Side-chain preferences of a minibinder against a DUF4936 family protein

A phenylalanine on the last strand of the target, a DUF4936 family protein, gathers binder side chains from a strand, a loop and a helix around its ring. The binder is a 64-residue minibinder.

Target sequence: MMNCYIYFKADSSLEADILKAEKQLQQLLMSQHQIRSRVQRRPAATGEPHTWMEVYHDVPVGFDNLLNRVLEQTLFADLQYSERHIEYFLDVDVCA

Starting binder sequence: MSELIRESYLLVTRESAERFVEFFGIGEKPVPWVSEDEEDPGTPFYVYLEEDEDGIFLNVFVER

The two are predicted to dock like this:
């Protein structure tokens, strides 16, 4: 089972805009492709950027292209934040 | 009383592990991540790396 983790940093002043963009992304991925996602944020000290993480479980082949096309439909197209890092991981949990 | 439940156990590359350490502060006592999902907002998540002879593994726990 292939999992995808996306993470990036953004100025803390963008928290509300990014949250809105993340909600749009979650809704579009579910409605268009039936892909569930989780969004997490690491709090930071005042004046330091926040770190955001998106987690996708059991992603289809070509997910990176699919994600990029959906991202263009969200507020992310207009936001200024760090580069989105994409990591793919195999789930190795064979223990119950 | 809360419990920590393992959400994920993932094999990662050394390159990814190095980025996780740099971005997330893994290897220090990190602040827990908080969920921004509408269904469980504020739920703490703990992420750390484990390395052994078989590889490098990302552990994700959720606090319930």
């Amino acid at each position: 089972m292939m999992n995808c983790y996306i993470y990036f940093k953004a100025d803390s002043s963008l928290e509300a805009d990014i949250l809105k963009a993340e909600k749009q992304l979650q809704q579009l991925l579910m409605s268009q492709h039936q892909i569930r996602s989780r969004v997490q944020r690491r709090p930071a000290a005042t004046g330091e950027p926040h770190t955001w993480m998106e987690v996708y479980h059991d992603v289809p082949v070509g997910f990176d292209n699919l994600l990029n096309r959906v991202l263009e439909q969200t507020l992310f197209a207009d936001l200024q934040y760090s580069e989105r890092h994409i990591e793919y991981f195999l789930d190795v949990d064979v223990c119950a | 009383m809360s419990e920590l439940i393992r959400e994920s156990y993932l094999l990662v590359t050394r390159e990814s592990a190095e980025r996780f350490v740099e971005f997330f502060g893994i290897g220090e006592k990190p602040v827990p991540w908080v969920s921004e999902d509408e269904e469980d907002p504020g739920t703490p998540f703990y992420v750390y790396l484990e390395e052994d002879e078989d590889g490098i593994f990302l552990n994700v726990f959720v606090e319930r």

That ring is target Phe89. The binder's first strand pairs with the target backbone beside it, while its second strand and the following loop run along target Val39 to Arg41. All structures and changes in binding described here come from computation, with nothing measured. Each variant is made from, and compared with, the parent sequence, meaning the best design so far.

D37L replaces a binder loop aspartate that hydrogen bonds to target Gln26 and the Val39 backbone and rests against Arg38. Predicted binding is about the same. The leucine cannot be placed reliably, but the result suggests that the aspartate's polar contacts are dispensable.

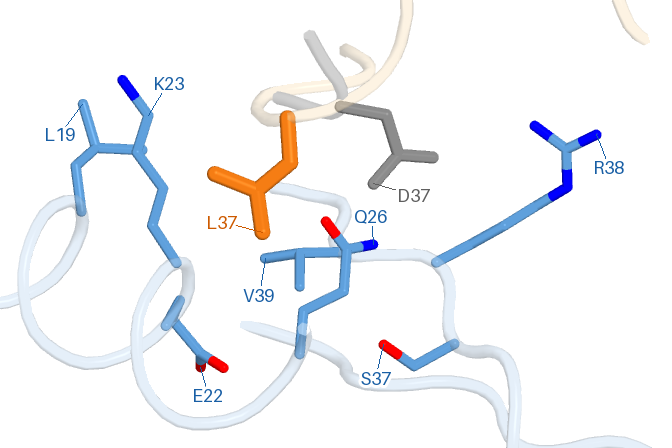
D37L, with the old side chain in gray, the new one in orange and target residues including Gln26, Arg38 and Val39 in blue. Each close-up shows one of several predicted models, with close polar atoms joined by dashes; the text goes by what most predictions agree on, which may be fewer bonds.

E36D shortens a binder loop glutamate that touches target Leu19, pairs with the Val39 backbone and forms a salt bridge with Arg41, close to the like charge of Glu15. The substitution is predicted to weaken binding. No dependable structure emerges; since the charge is unchanged, lost reach is a plausible cause.

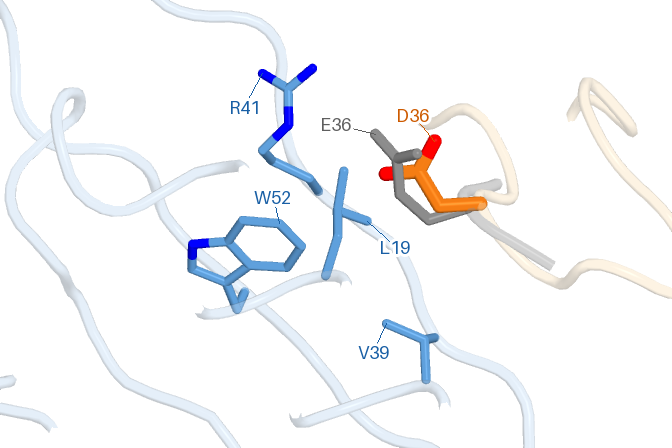
E36D beside target Leu19, Val39, Arg41 and Trp52.

S16A removes a hydroxyl from the binder's helix, where serine hydrogen bonds to target Glu87 and touches Phe89. The variant scores level with the parent sequence. Alanine keeps the ring contact, so the hydrogen bond appears to add little.

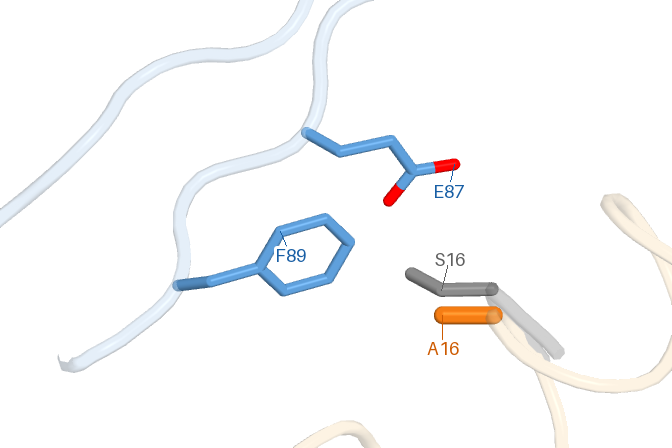
S16A beside target Glu87 and Phe89.

R19L/E36M exchanges two charged binder residues for hydrophobic ones: helical Arg19, which forms a salt bridge with target Glu87, and Glu36, which forms one with target Arg41. Little change in binding is expected. Leu19 only grazes the target, while Met36 keeps the backbone pairing and lies against target Leu19, Val39, Gln40, Arg41 and Trp52. That packing may offset the lost bridges.

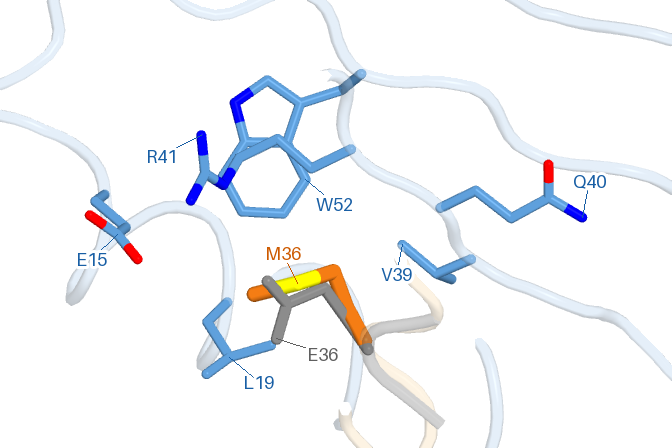
E36M among target Glu15, Leu19, Val39, Arg41 and Trp52.

F45T removes a ring from the binder's third strand, where it leans on target Arg38 and Gln40. There is no predicted gain or loss. The threonine's contacts are uncertain, but the ring does not seem essential.

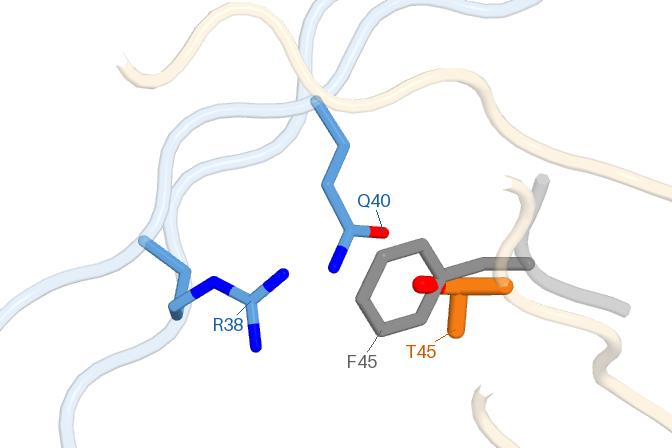
F45T beside target Arg38 and Gln40.

S16E puts an acid in place of the binder serine that bonds to target Glu87. Predicted binding holds steady. Neighboring acids might have repelled each other, and without a trustworthy structure the tolerance goes unexplained.

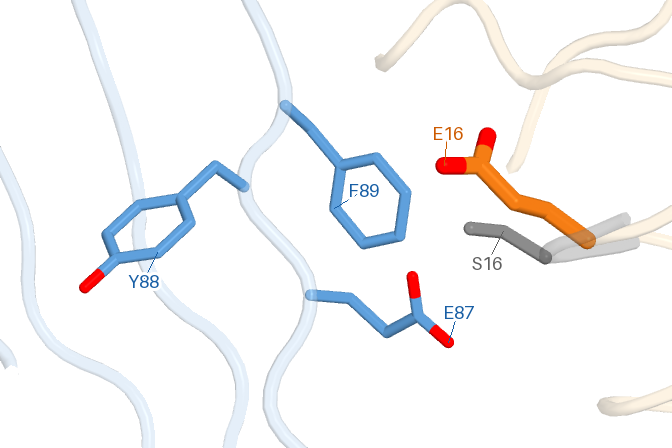
S16E near target Glu87, Tyr88 and Phe89.

V12R/R19A/E36T alters the binder loop valine that touches target Phe89, along with the salt-bridge partners of target Glu87 and Arg41. The combination is expected to hurt binding, and its geometry is unresolved. Losing both bridges without a long hydrophobic replacement could be responsible, as could a charge beside the ring.

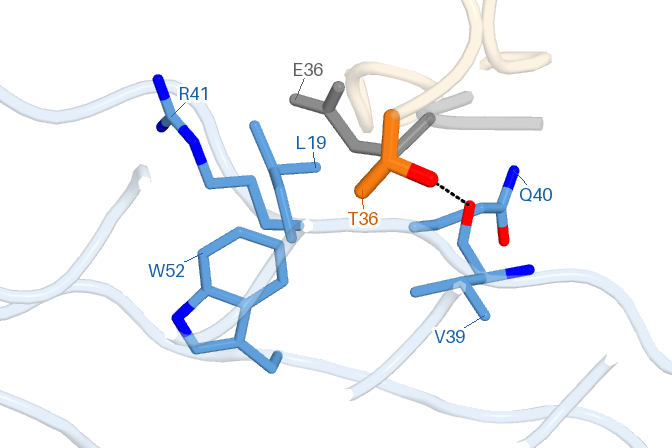
E36T near target Leu19, Val39, Arg41 and Trp52.

F45M trades the binder ring lying on target Arg38 and Gln40 for a flexible side chain. It scores about the same as the parent sequence. Methionine touches only Gln40, which suggests that packing on Arg38 from here matters little.

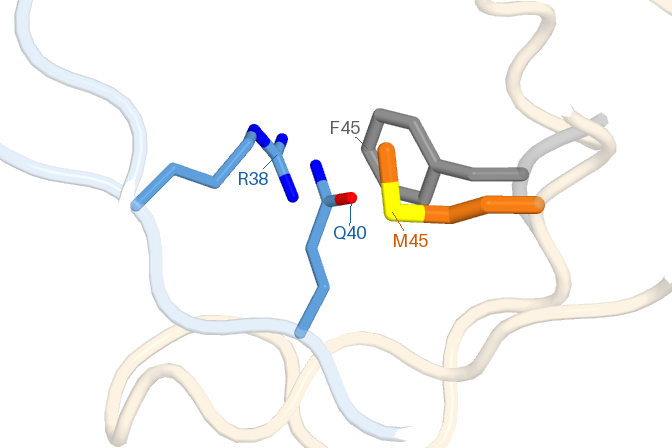
F45M beside target Arg38 and Gln40.

L11E/F23R changes binder Leu11, whose backbone pairs with target Leu90, and helical Phe23, which contacts target Tyr7, Lys9, Thr51 and His85. Modelled binding is essentially unchanged. Glu11 makes only glancing contact, while Arg23 hydrogen bonds to target His85 and, through backbone, to Lys9. These polar contacts may stand in for the ring.

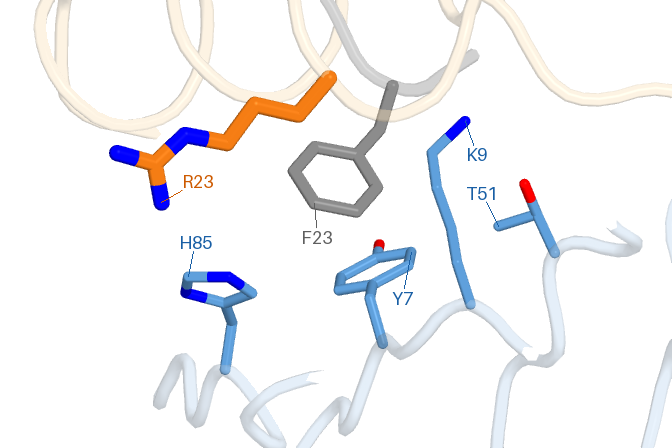
F23R among target Tyr7, Lys9, Thr51 and His85.

L10F enlarges a leucine on the binder's first strand that sits against target Tyr5, Phe89 and Asp91. It is expected neither to help nor to hurt. Phenylalanine keeps those neighbors and reaches target Asn3, so there seems to be room for bulk but little reward.

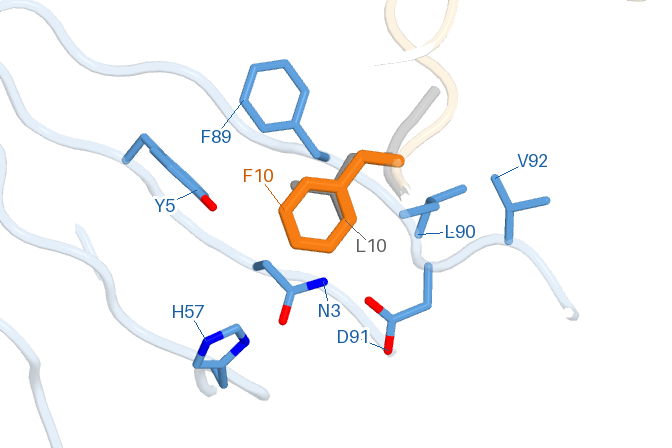
L10F among target Asn3, Tyr5, Phe89 and Asp91.

L11R/L58K places positive charges at binder Leu11, the backbone partner of target Leu90, and at Leu58, which brushes target Tyr5 from the fourth strand. The result is a predicted loss, with no reliable bound arrangement. A lysine may be poorly suited to the aromatic surface, though either substitution could be the cause.

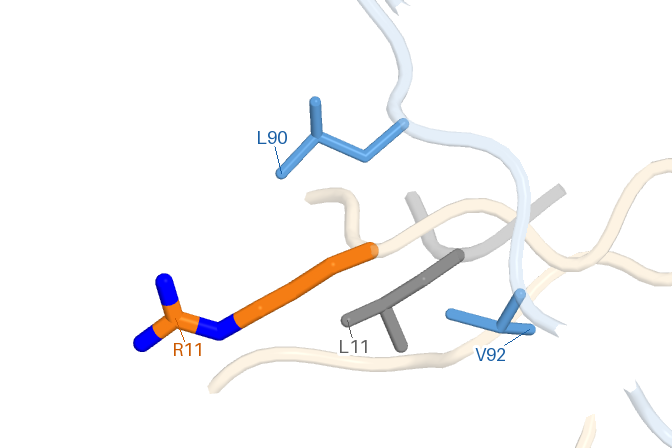
L11R near target Leu90 and Val92.

V34T/L58G changes binder Val34, which pairs with the backbone of target Arg41 and touches Pro43, and strips away the leucine near target Tyr5. This variant scores below the parent sequence. Its placement is doubtful, but both substitutions remove hydrophobic surface, and glycine may also loosen the binder's sheet.

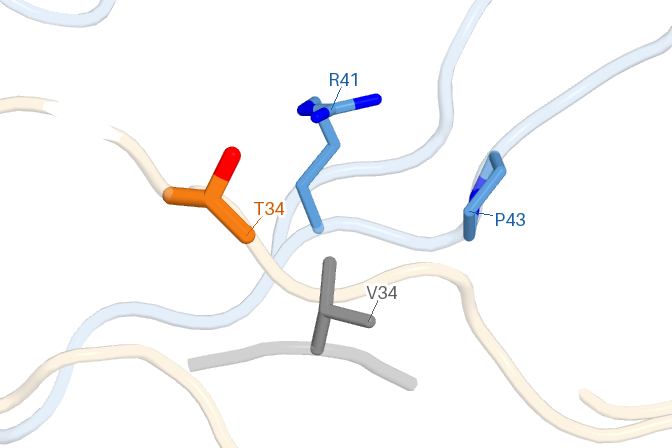
V34T, laid onto the earlier design's pose, beside target Arg41 and Pro43.

E7A/Y9N/F45Q alters three binder strand residues: Glu7 skims target Arg38, Tyr9 pairs with the backbone of target Val92, and Phe45 lies on target Arg38 and Gln40. Together the substitutions are predicted to diminish binding. The new contacts are unclear. Position 45 tolerated other side chains, so suspicion leans toward the first strand, where asparagine is a poor sheet former.

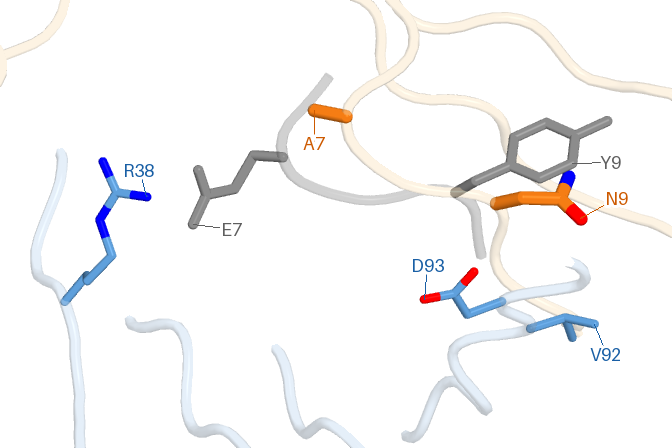
Y9N and E7A with target Arg38, Val92 and Asp93.

F24D/V34W replaces the binder's helical Phe24, which covers target Tyr7, Thr51 and Met53, and the valine beside target Arg41 and Pro43. The pair is expected to hurt binding, and no convincing complex results. Burying an acid could be costly, or tryptophan could crowd the paired strands.

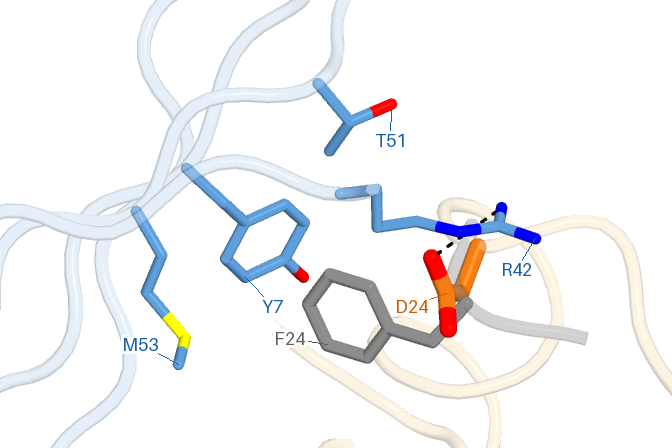
F24D among target Tyr7, Arg42, Thr51 and Met53.

Y9R replaces the binder tyrosine whose backbone pairs with target Val92. It is predicted to strengthen binding and joins the parent sequence. Arginine keeps the pairing, adds a backbone hydrogen bond with target Asp91 and lies along Val92 and Asp93. A positive charge probably suits this acidic stretch, although no salt bridge is modelled.

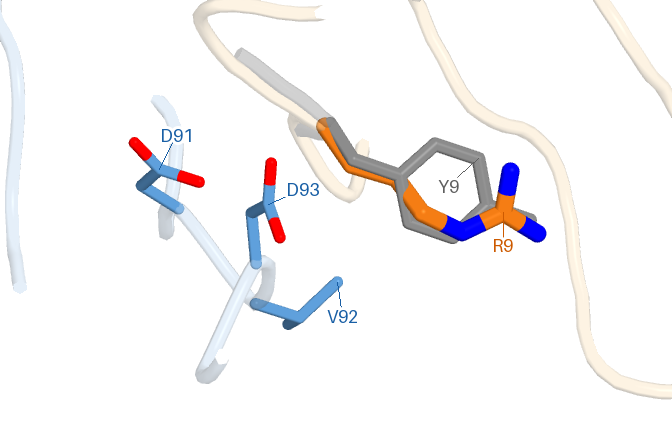
Y9R beside target Asp91, Val92 and Asp93.

F23N/V47K changes binder Phe23, now against target Tyr7, Phe8, Lys9, Thr51 and His85, and third-strand Val47, which has no consistent target contact. The variant scores above the parent sequence, and both substitutions carry forward. Asn23 makes a backbone hydrogen bond with target Lys9, while Lys47 bonds to target Gln40 and lies against Met53. Elsewhere, binder Leu10 and Phe24 pick up target Asn3 and Met53, respectively, and Arg9 loses its bond to target Asp91. Lysine's longer reach may explain the gain, but neither substitution is tested alone.

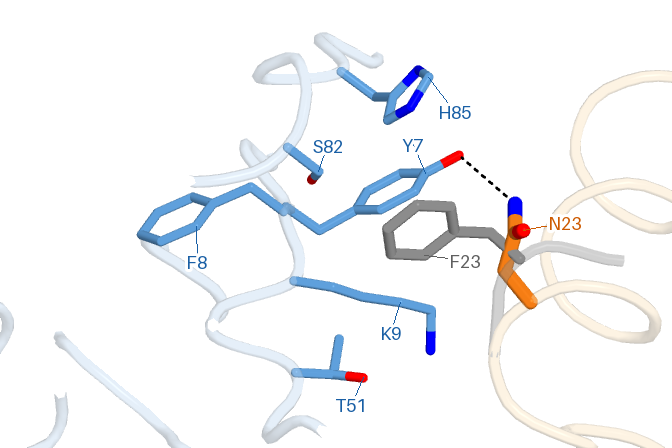
F23N among target Tyr7, Phe8, Lys9, Thr51 and His85.

F20L/V34I/F45Y changes the binder's helical Phe20, which touches target Tyr7, Glu87 and Phe89, together with Val34 on target Arg41 and Pro43, and Phe45 on target Arg38 and Gln40. The set is predicted to boost binding and is kept. Leu20 retains target Phe89, Ile34 retains the backbone pairing and target Pro43, and Tyr45 retains target Gln40. Binder Leu58 now reaches target Phe89, while binder Asp37 and Asp40 lose salt bridges to target Arg38. These mostly reduced contacts do not explain the gain.

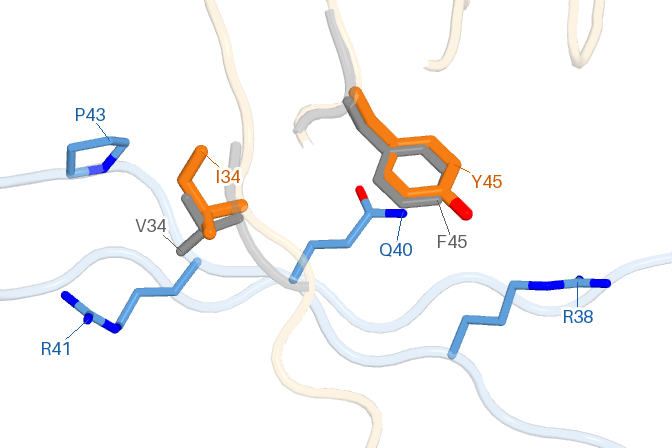
V34I and F45Y with target Arg38, Gln40, Arg41 and Pro43.

K47I/L58N replaces the binder lysine on target Gln40 and Met53 and the leucine now against target Tyr5 and Phe89. The predicted loss is large. No reliable structure is available, but isoleucine cannot make the lysine's hydrogen bond, and asparagine is probably a poor match for aromatic neighbors. Either or both may be responsible.

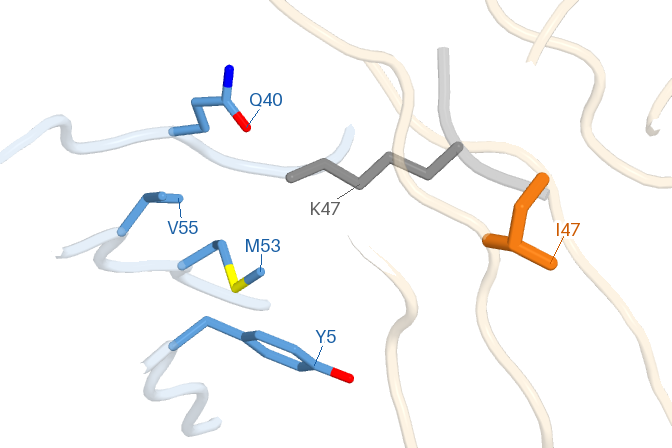
K47I among target Tyr5, Gln40, Met53 and Val55.

F24V shrinks the binder ring resting on target Tyr7 and Met53. This brings a predicted gain, and the substitution is retained. Valine stays against Tyr7, gives up Met53 and makes a backbone hydrogen bond with target Arg42. The smaller hydrophobic group may let the end of the helix settle more comfortably.

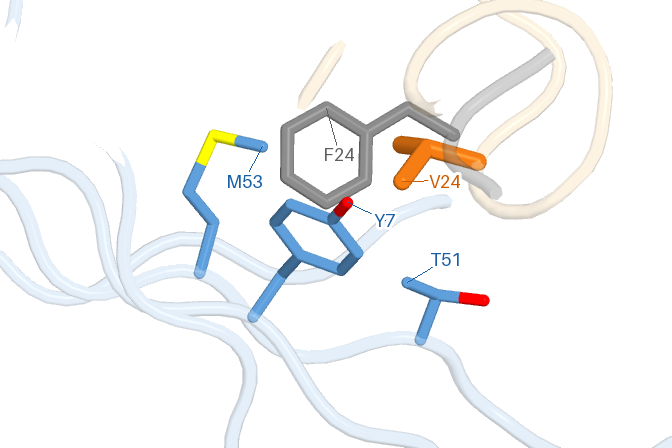
F24V beside target Tyr7, Thr51 and Met53.

The best design carries Y9R/F20L/F23N/F24V/V34I/F45Y/V47K. It scores far above the start in predicted binding, and its interface is modelled with confidence.

Final binder sequence: MSELIRESRLLVTRESAERLVENVGIGEKPVPWISEDEEDPGTPYYKYLEEDEDGIFLNVFVER

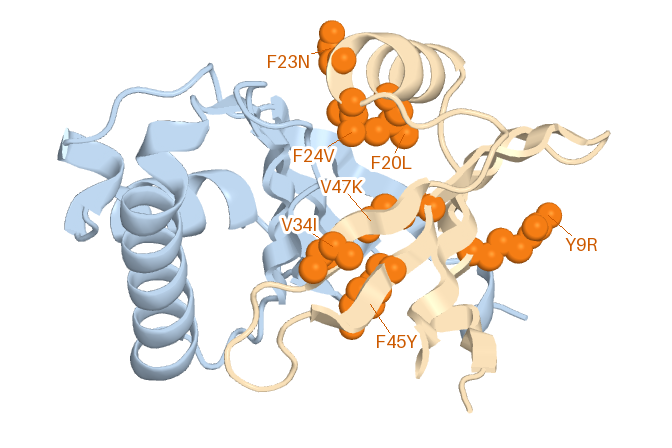
The final complex, with the target in pale blue, the binder in pale orange and side chains that differ from the start as orange spheres.

The predictions favor a binder that pairs its backbone with two stretches of the target: binder positions 9 and 11 with target Val92 and Leu90, and positions 34 and 36 with target Arg41 and Val39. Between them, binder Leu10, Val12 and Leu58 surround target Phe89, and binder Trp33, never varied, spans target Gln40 to Arg42, Thr51 and Met53.

The clearest preferences, each from a single substitution, are arginine over tyrosine at binder position 9, valine over phenylalanine at 24, and glutamate over aspartate at 36, where length seems to matter more than charge. Combined substitutions point less firmly to lysine at 47, leucine at 58 and a moderately sized hydrophobic residue at 34. Positions 16, 23, 37 and 45 look permissive, and 10 accepts leucine or phenylalanine. The predictions argue against a short side chain at 36 and, on the evidence of combinations only, against an acid at 24, threonine or tryptophan at 34, and glycine or a polar residue at 58.